Substitutions in a nanobody against an HxlR family regulator

The target is a transcriptional regulator of the HxlR family from Bacillota, possibly a single domain of the full protein. The site is mostly helical, with aromatic, aliphatic and acidic side chains on offer.

Target sequence: MKEKCDQYEVCPMVLVQKMLSGKWKILILWYLNYGVLRFNELQKQLPNVSQKVLSRQLQSMEEDGIIHREVYPTVPPRVEYSLTEVGKKLIPILEMMHGFGAEYLESHR

Starting nanobody: QVQLVESGGGLVQAEGSLRLSCLVSGDYNINGAMGWYRQAPGKQREFVARIYGYGRTFYADSVRGRFTISKDNSKKTLYLQMGSLQPEDTAVYYCRLEGLETYWGQGTQVTVSS

A model of the two together, with the target as the first chain:
């Protein structure tokens, strides 16, 4: 019987670390909680992110199933990003992280 | 566009209670973090309380146990129930809504006399 999380392929914390690895992924989730956004609207929220980096992070998050990319067949095509139901489960966790960050900033004024 | 309008401030005796309200007009996003801040004359604006879209609350140490933040999404209204008020709670109280952009109200004066 396996009694410990010493196999990296199935450890829940290793999975979560991989899912959230990336400079912008936590912030992308945070801003998508406020609504459906296009690529340029996300980029505006993320100062100094390059288009190339943002595209790669979004692709990774889509592959992990935490965001949804919807393409509307207009001319030019309209692309929108939103949280999946799985991605929404991360939001209460991020709210706790935000609370920690706010408290930290007040303590170190 | 979003506007925040506070009400419910006033003059109250020490140990008294007040309930502040903040009405949101325009695009109300229920997932936005909302909070109360206050500023006494000659001091920096300071955090009082925050409530998140999923309902978790946070309080400044100076008000924990005396103040309660809540919201009513159907009324687009944020509340601050203030109890056991002290002269040190005298300030202009501001409502804040955090989303893709951050919005502030104009403030409501609370004055606690000894």
């Amino acid at each position: 019987m396996k009694e410990k999380c010493d196999q990296y392929e199935v450890c829940p914390m290793v999975l979560v670390q991989k899912m959230l690895s990336g400079k912008w992924k936590i912030l992308i989730l945070w801003y998508l909680n406020y609504g459906v956004l296009r690529f340029n609207e996300l980029q505006k929220q993320l100062p100094n992110v390059s288009q190339k980096v943002l595209s790669r992070q979004l692709q990774s998050m889509e592959e992990d199933g935490i965001i949804h990319r919807e393409v509307y067949p207009t001319v030019p095509p309209r692309v929108e990003y939103s949280l999946t139901e799985v991605g929404k489960k991360l939001i209460p966790i991020l709210e706790m992280m935000h609370g920690f960050g706010a408290e930290y900033l007040e303590s170190h004024r | 566009q979003v506007q925040l309008v506070e009400s419910g401030g006033g003059l109250v005796q020490a140990e008294g209670s007040l309930r502040l309200s903040c009405l949101v007009s325009g695009d109300y996003n229920i997932n936005g973090a909302m909070g109360w801040y206050r500023q006494a004359p000659g001091k920096q604006r300071e955090f009082v309380a925050r409530i998140y879209g999923y309902g978790r609350t946070f309080y400044a140490d100076s008000v924990r146990g005396r103040f309660t933040i809540s919201k009513d999404n159907s009324k687009k209204t944020l509340y601050l129930q203030m109890g056991s008020l002290q002269p040190e709670d005298t300030a202009v109280y501001y409502c804040r809504l955090e989303g893709l952009e951050t919005y502030w109200g104009q403030g409501t004066q609370v004055t606690v006399s000894s």

One part of the site comprises target W30, Y31, N33, Y34, L37 and Q45, and the other runs from target K88 to R109. The binder starts with CDR1 and most of its CDR3 contacts on the first, and CDR2 mainly along the second. Numbering is sequential along each chain and follows no antibody scheme.

All structures and effects on binding described here come from calculation, not experiment. A script picks the substitutions, and each trial is compared with the template, the best design up to that point.

1. What does G53A + F58R do to the starting design? Both lie in the binder's CDR2, where the G53 backbone hydrogen-bonds to target E95 and F58 rests against target G99. Result: Predicted binding is greatly reduced, and the variant cannot be placed reliably on the target. A methyl group may crowd the turn at 53, or arginine may be a poor stand-in for a flat ring.

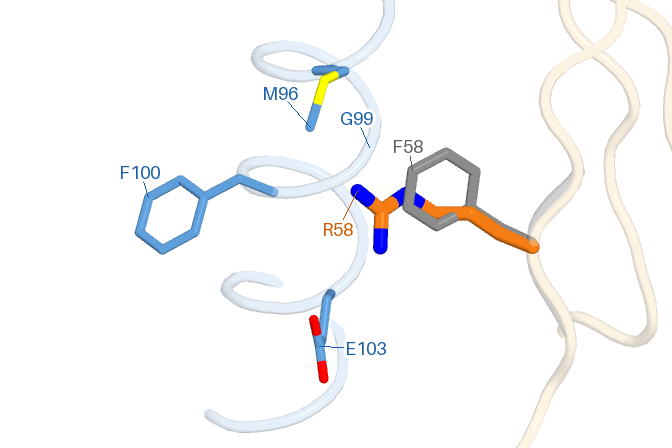
F58R overlaid on the template's pose beside target M96, G99, F100 and E103, with the old side chain gray, the new one orange and target residues blue. Here and below, any dashes link polar atoms that lie close in one sampled model; the text goes by what most predictions agree on, which may be fewer bonds.

2. How does Y54D + E98D fare? Binder Y54 lies against target I91, P92 and E95, with its backbone bonded to E95, while E98 in CDR3 hydrogen-bonds to target H98. Result: The calculation strongly disfavors the pair and yields no dependable pose. Aspartate at 54 would put a negative charge beside E95, and at 98 it may be too short to reach the histidine.

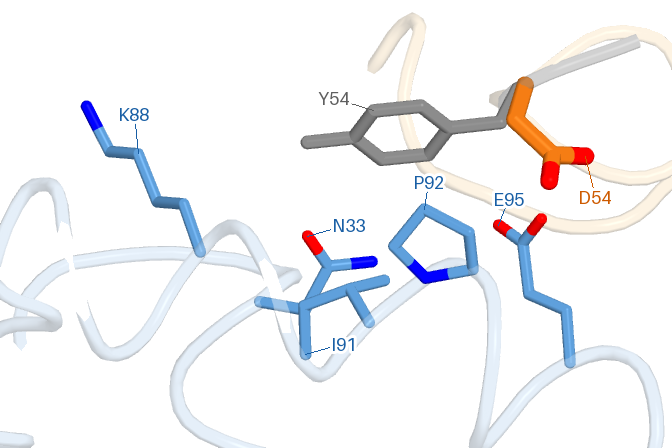
Y54D overlaid on the template's pose, near target I91, P92 and E95.

3. What follows from R56T + E101Q? Binder R56, in CDR2, leans on target M96, and E101, in CDR3, has no lasting contact. Result: The variant is expected to be a stronger binder and becomes the template. T56 hydrogen-bonds to target E95 and touches both E95 and M96, while binder F58 gains contact with M96 and E103. A short hydroxyl side chain plausibly lets CDR2 settle closer to the helix. Q101 makes no steady contact either, though an effect of removing the charge cannot be excluded.

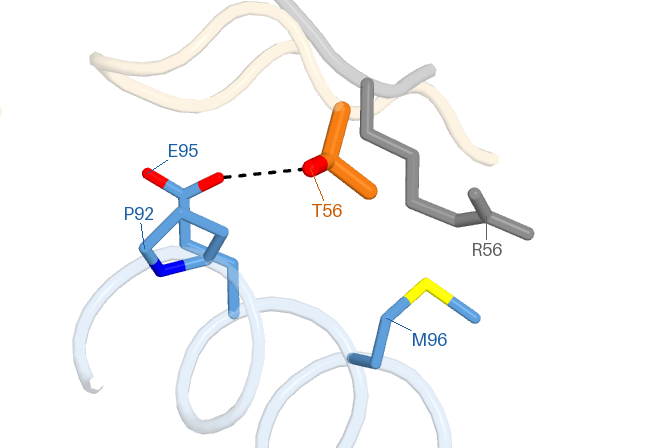
R56T with target P92, E95 and M96.

4. What happens when Y54H + F58W exchanges one pair of rings for another? Binder Y54 covers target I91, P92 and E95, and F58 now covers M96, G99 and E103. Result: It underperforms in silico. H54 keeps the old contacts and adds a hydrogen bond to E95, and W58 also reaches target F100. However, binder T56 no longer nestles against E95, and binder D61 comes close to the like-charged target E103. The added contacts may come at the price of a shifted fit.

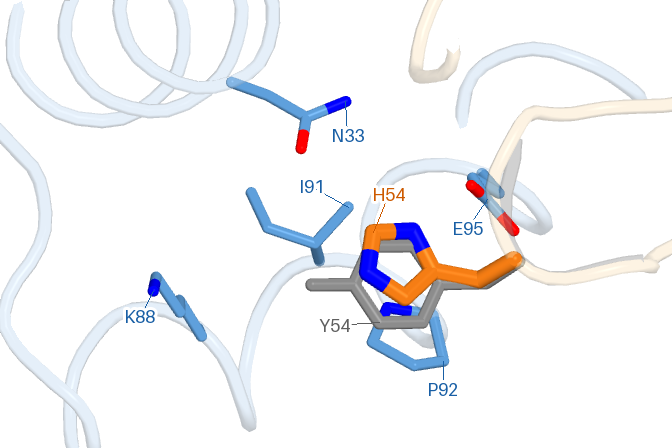
Y54H with target I91, P92 and E95.

5. Where does Y52T + E98Q lead? Binder Y52, in CDR2, sits against target W30, E95 and H98, hydrogen-bonding to H98 and the G99 backbone. Binder E98 bonds to the same histidine. Result: This is expected to be a much weaker binder, with no convincing placement. Threonine probably cannot span the space the ring fills, and glutamine removes the charge facing H98.

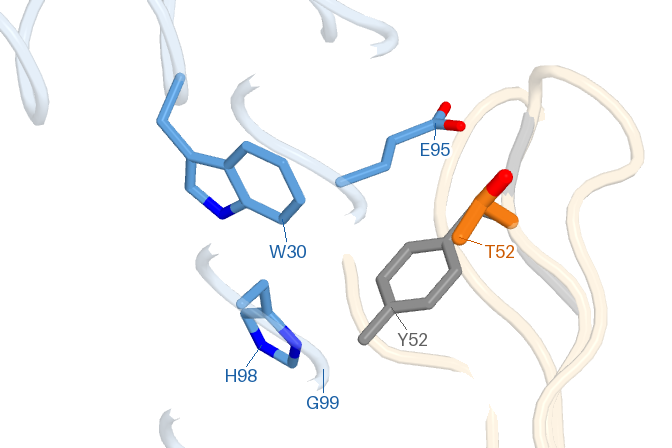
Y52T overlaid on the template's pose, among target W30, E95, H98 and G99.

6. What is the effect of R50H + L100Y? Binder R50, in CDR2, only grazes target H98, G99 and A102. L100, in CDR3, fits among target Y31, Y34, L37 and Q45. Result: Predicted binding is reduced. Y100 retains those neighbors and bonds to the Y31 backbone, while H50 stays marginal. Binder F47 gains contacts with target A102 and E106, but binder E46 also approaches E106. Repulsion between these glutamates, with arginine's positive charge gone, may outweigh the gains.

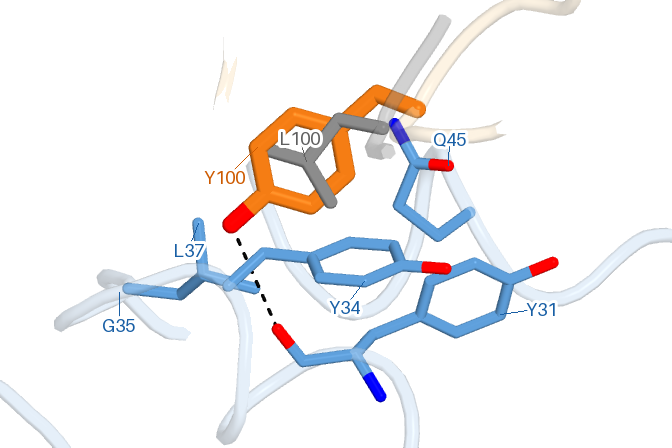
L100Y with target Y31, Y34, L37 and Q45.

7. How does the interface respond to F58H + E98Y? Binder F58 spans target M96, G99 and E103, and E98 holds target H98. Result: The variant underperforms badly in silico. H58 keeps only G99, and Y98 gives up the histidine bond for a glancing touch on target Y34. Binder T56 also loses its hold on E95 and M96, which suggests that the disturbance spreads along CDR2.

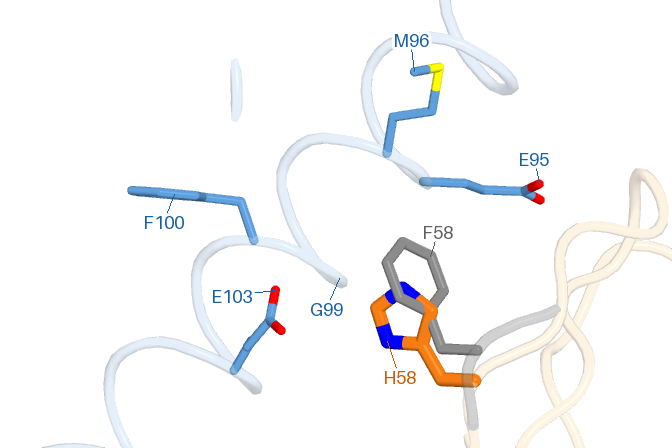
F58H with target M96, G99 and E103.

8. What about G53H + Y54F? These neighbors in the binder both bond to target E95 through their backbones, and Y54 also lies over I91 and P92. Result: The calculation disfavors the pair by a wide margin, and the pose becomes uncertain. Phenylalanine removes only a hydroxyl, so the bulky histidine in place of glycine is the likelier cause, though neither is tested alone.

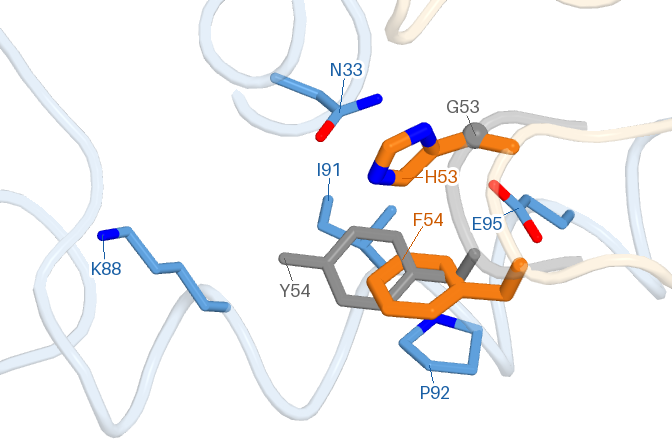
G53H + Y54F near target I91, P92 and E95.

9. What comes of F58L + L100T? Binder F58 rests on target M96, G99 and E103, and L100 on Y31, Y34, L37 and Q45. Result: Predicted binding is sharply reduced. L58 loses M96, T100 has no stable contact, and the bond from binder E98 to target H98 disappears. Threonine seems too short and polar to hold CDR3 against this largely hydrophobic patch.

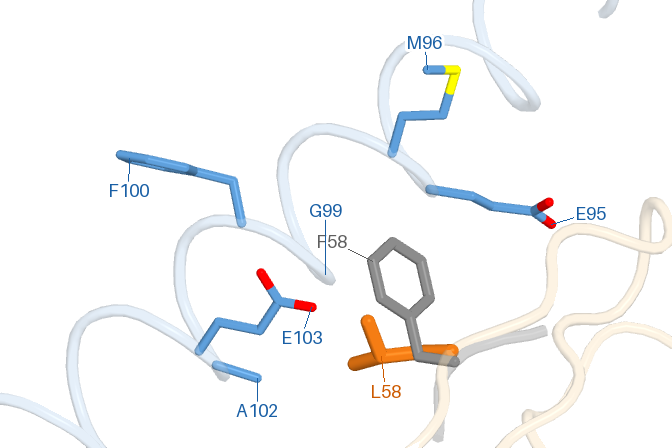
F58L with target M96, G99 and E103.

10. How does Y52R + L100S compare with the template? Binder Y52 engages target W30, E95, H98 and G99, while L100 occupies the patch around Y31 and Y34. Result: A far weaker binder is expected, and no trustworthy complex emerges. Arginine might pair with E95 but would hardly reproduce the ring's fit, and serine offers little nonpolar surface. Both parts of the site probably lose their grip.

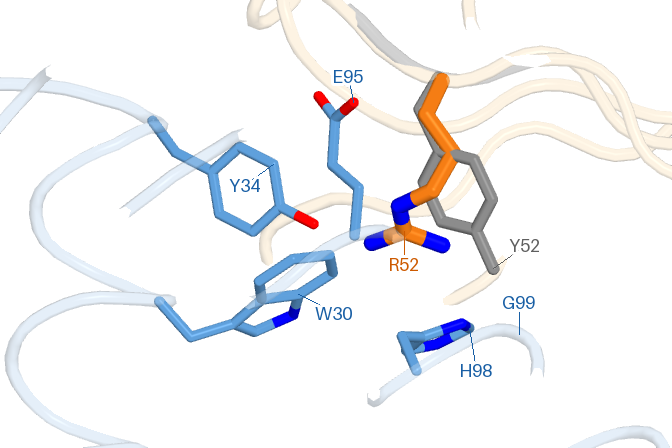
Y52R overlaid on the template's pose, near target W30, E95, H98 and G99.

11. What does R50G + Y52W bring? Binder R50 brushes target H98, G99 and A102, next to where Y52 meets W30 and bonds to H98 and G99. Result: The variant is heavily disfavored by the calculation, with no settled pose. Tryptophan is aromatic but larger and lacks the hydroxyl, while glycine may loosen the strand leading into the loop.

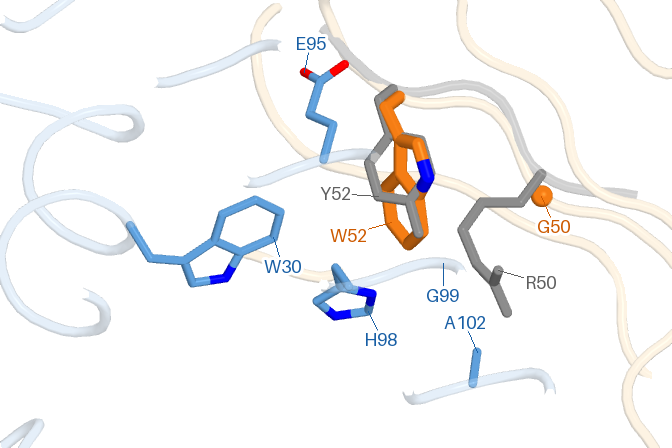
R50G + Y52W with target W30, E95, H98, G99 and A102.

12. What happens with the flexible side chains of Y54K + F58M? The binder's rings at these positions cover target I91, P92 and E95, and M96, G99 and E103, respectively. Result: The design underperforms in silico. K54 preserves the tyrosine's contacts, but M58 only skims the helix and binder T56 loses M96. Binder Q44 and R50 gain contact with target R109 and H98, evidently without compensating. Poorer packing around M96 is a plausible cause.

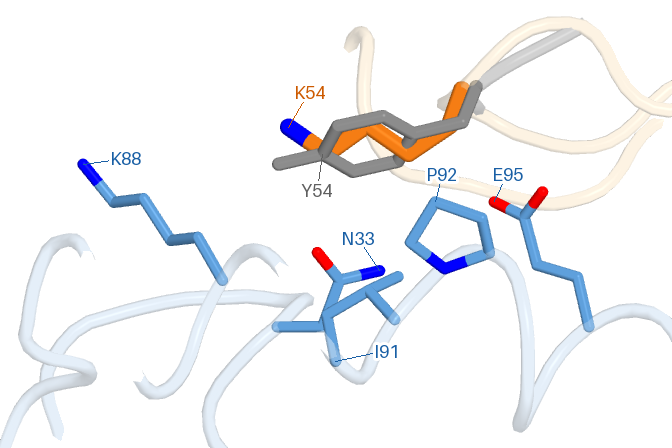
Y54K with target I91, P92 and E95.

13. How does Y52R + F58L turn out? Binder Y52 lies by target W30, E95 and H98, and both it and F58 meet target G99, with F58 extending to M96 and E103. Result: Predicted binding is greatly reduced, leaving no credible pose. Glycine has no side chain, so the helix presents a shallow surface here that flat rings may cover best.

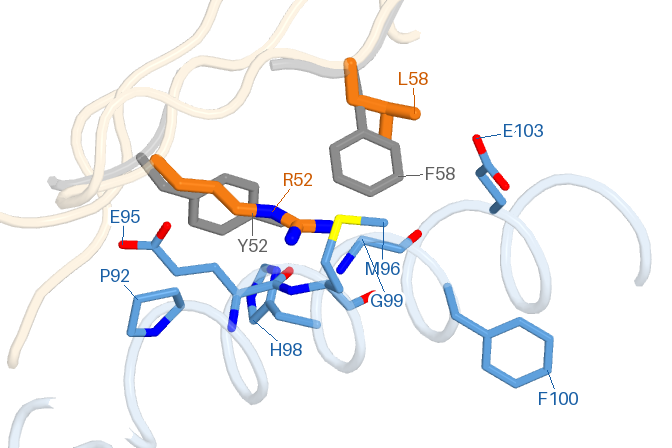
Y52R + F58L overlaid on the template's pose, along target E95, M96, H98, G99 and E103.

14. And G55L + F58L? Binder G55, in the CDR2 turn, makes only faint contact with target E95, while F58 lies on M96, G99 and E103. Result: The pair falls far short of the template in silico and cannot be positioned with confidence. F58L still allows a pose in trial 9, so leucine at 55 may add damage, perhaps by straining a turn that depends on glycine.

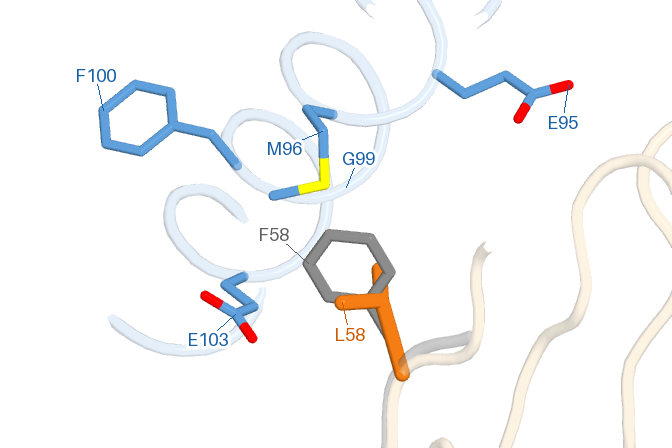
F58L overlaid on the template's pose, near target M96, G99 and E103.

15. What is the outcome of T56Y + G99S? Binder T56 bonds to target E95 and touches M96, and the binder's own G99, in CDR3, just brushes target Y34. Result: The variant is expected to be a weaker binder. S99 makes fuller contact with Y34, but Y56 keeps only M96. Binder F58 loses M96, and binder E98 loses its bond to H98. Like the original arginine, tyrosine may be too large for CDR2 to sit close.

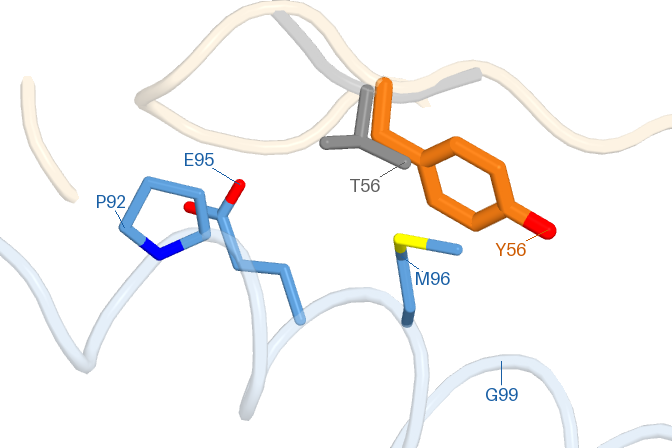
T56Y with target P92, E95, M96 and G99.

16. What does N29S + G99S do? Binder N29, in CDR1, touches target Y34 and hydrogen-bonds to its backbone, while binder G99 scarcely reaches the same residue. Result: The calculation favors the pair, and it becomes the template. S29 keeps the asparagine's contacts and S99 rests against Y34, so small side chains appear to fit snugly around this tyrosine. The contrast with trial 15 suggests that T56Y is the liability there, but it does not show which serine contributes more here.

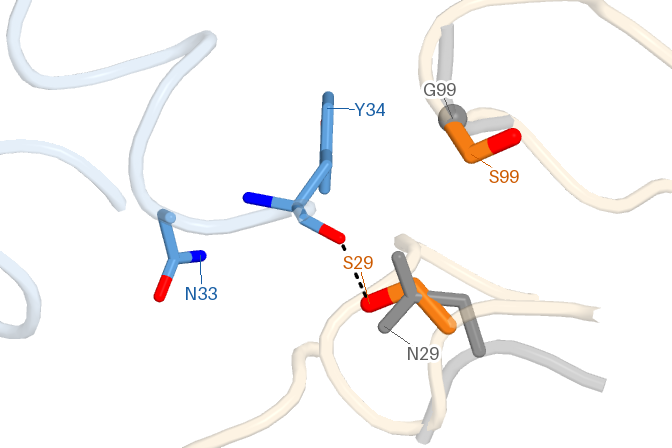
N29S + G99S with target N33 and Y34.

17. How does the template take N31F + Y54D? Binder N31, in CDR1, touches target N33 and bonds to its side chain and backbone. Binder Y54 covers target I91, P92 and E95. Result: Predicted binding is severely reduced, with no reliable pose. Phenylalanine cannot make the amide's hydrogen bonds, and aspartate again brings a negative charge toward E95. Either could be enough.

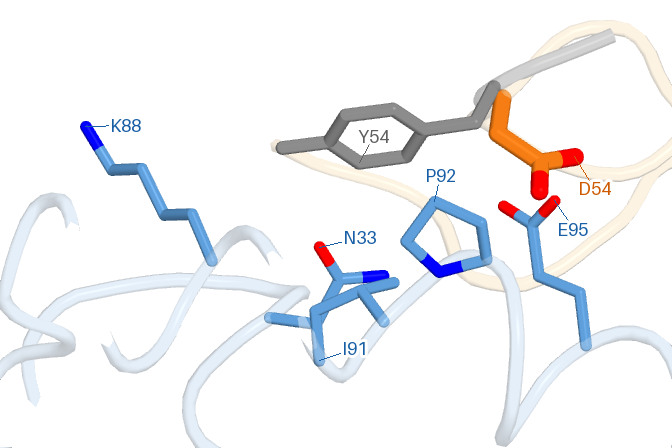
Y54D overlaid on the template's pose, near target N33, I91, P92 and E95.

18. What results from S29E + L100I? Binder S29 touches target Y34 and bonds to its backbone, and L100 contacts Y31, Y34, L37 and Q45. Result: The variant is disfavored by the calculation. E29 still touches Y34 but loses the bond, I100 no longer reaches L37, and binder S99 slips off Y34. Glutamate normally cannot donate a hydrogen bond as serine or asparagine can, and isoleucine's earlier branching may shorten its reach.

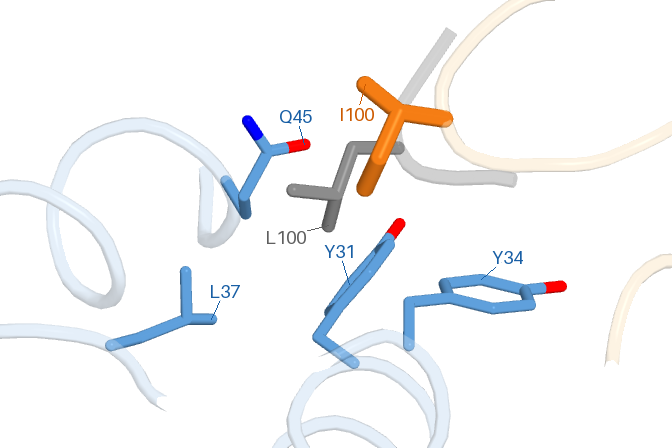
L100I with target Y31, Y34, L37 and Q45.

19. What does Y52F + G53D change? Binder Y52 sits against target W30, E95 and H98 and bonds to H98 and G99, and the G53 backbone bonds to E95. Result: It is expected to be a much weaker binder, and its placement is unresolved. Phenylalanine lacks the hydrogen-bonding hydroxyl, while aspartate adds bulk and a like charge beside E95. Their separate costs are unknown.

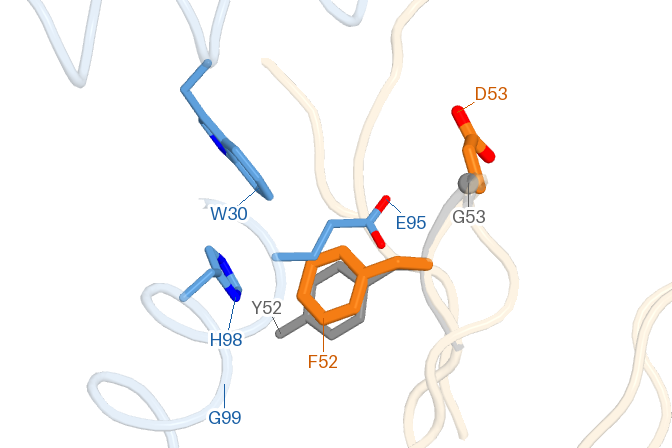
Y52F + G53D overlaid on the template's pose, with target W30, E95, H98 and G99.

The best design is that of trial 16, carrying N29S + R56T + G99S + E101Q. Its modelled interface is confident, and its predicted binding is greatly improved over the start.

Final nanobody: QVQLVESGGGLVQAEGSLRLSCLVSGDYSINGAMGWYRQAPGKQREFVARIYGYGTTFYADSVRGRFTISKDNSKKTLYLQMGSLQPEDTAVYYCRLESLQTYWGQGTQVTVSS

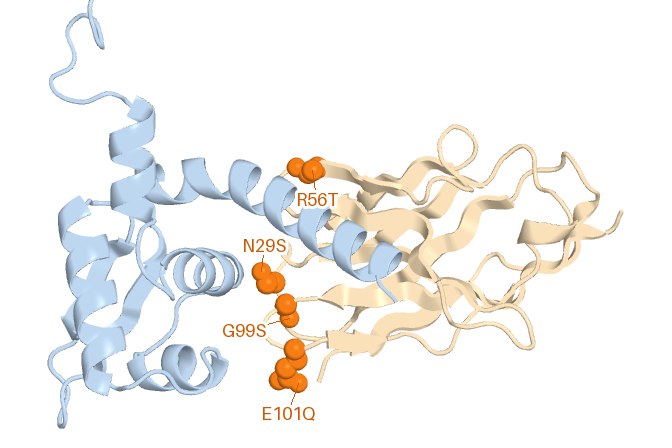
The final complex, with the target pale blue, the binder pale orange and the side chains that differ from the start as orange spheres.

What does this target want from a binder? Since substitutions always come in pairs, preferences at single positions remain inferences. Along the helix bearing target E95, the predictions favor a close-fitting CDR2: tyrosine at 52 to meet W30 and bond to H98 and G99, glycines at 53 and 55, tyrosine at 54 over I91 and P92, a small hydroxyl-bearing threonine at 56 for E95, and phenylalanine at 58 across M96, G99 and E103. Every variant altered at 52 or 53 loses a dependable pose.

Elsewhere, the predictions favor binder E98 for target H98, N31 for target N33, small serines at 29 and 99 around target Y34, and leucine at 100 among target Y31, Y34, L37 and Q45. Framework Q44 adds a hydrogen bond to target R109. They disfavor bulk in the CDR2 turn or at 56, short polar residues at 100, and acidic groups near target E95, E103 or E106. Extra contacts do not by themselves improve predicted binding, and the favored designs add them while preserving the existing fit.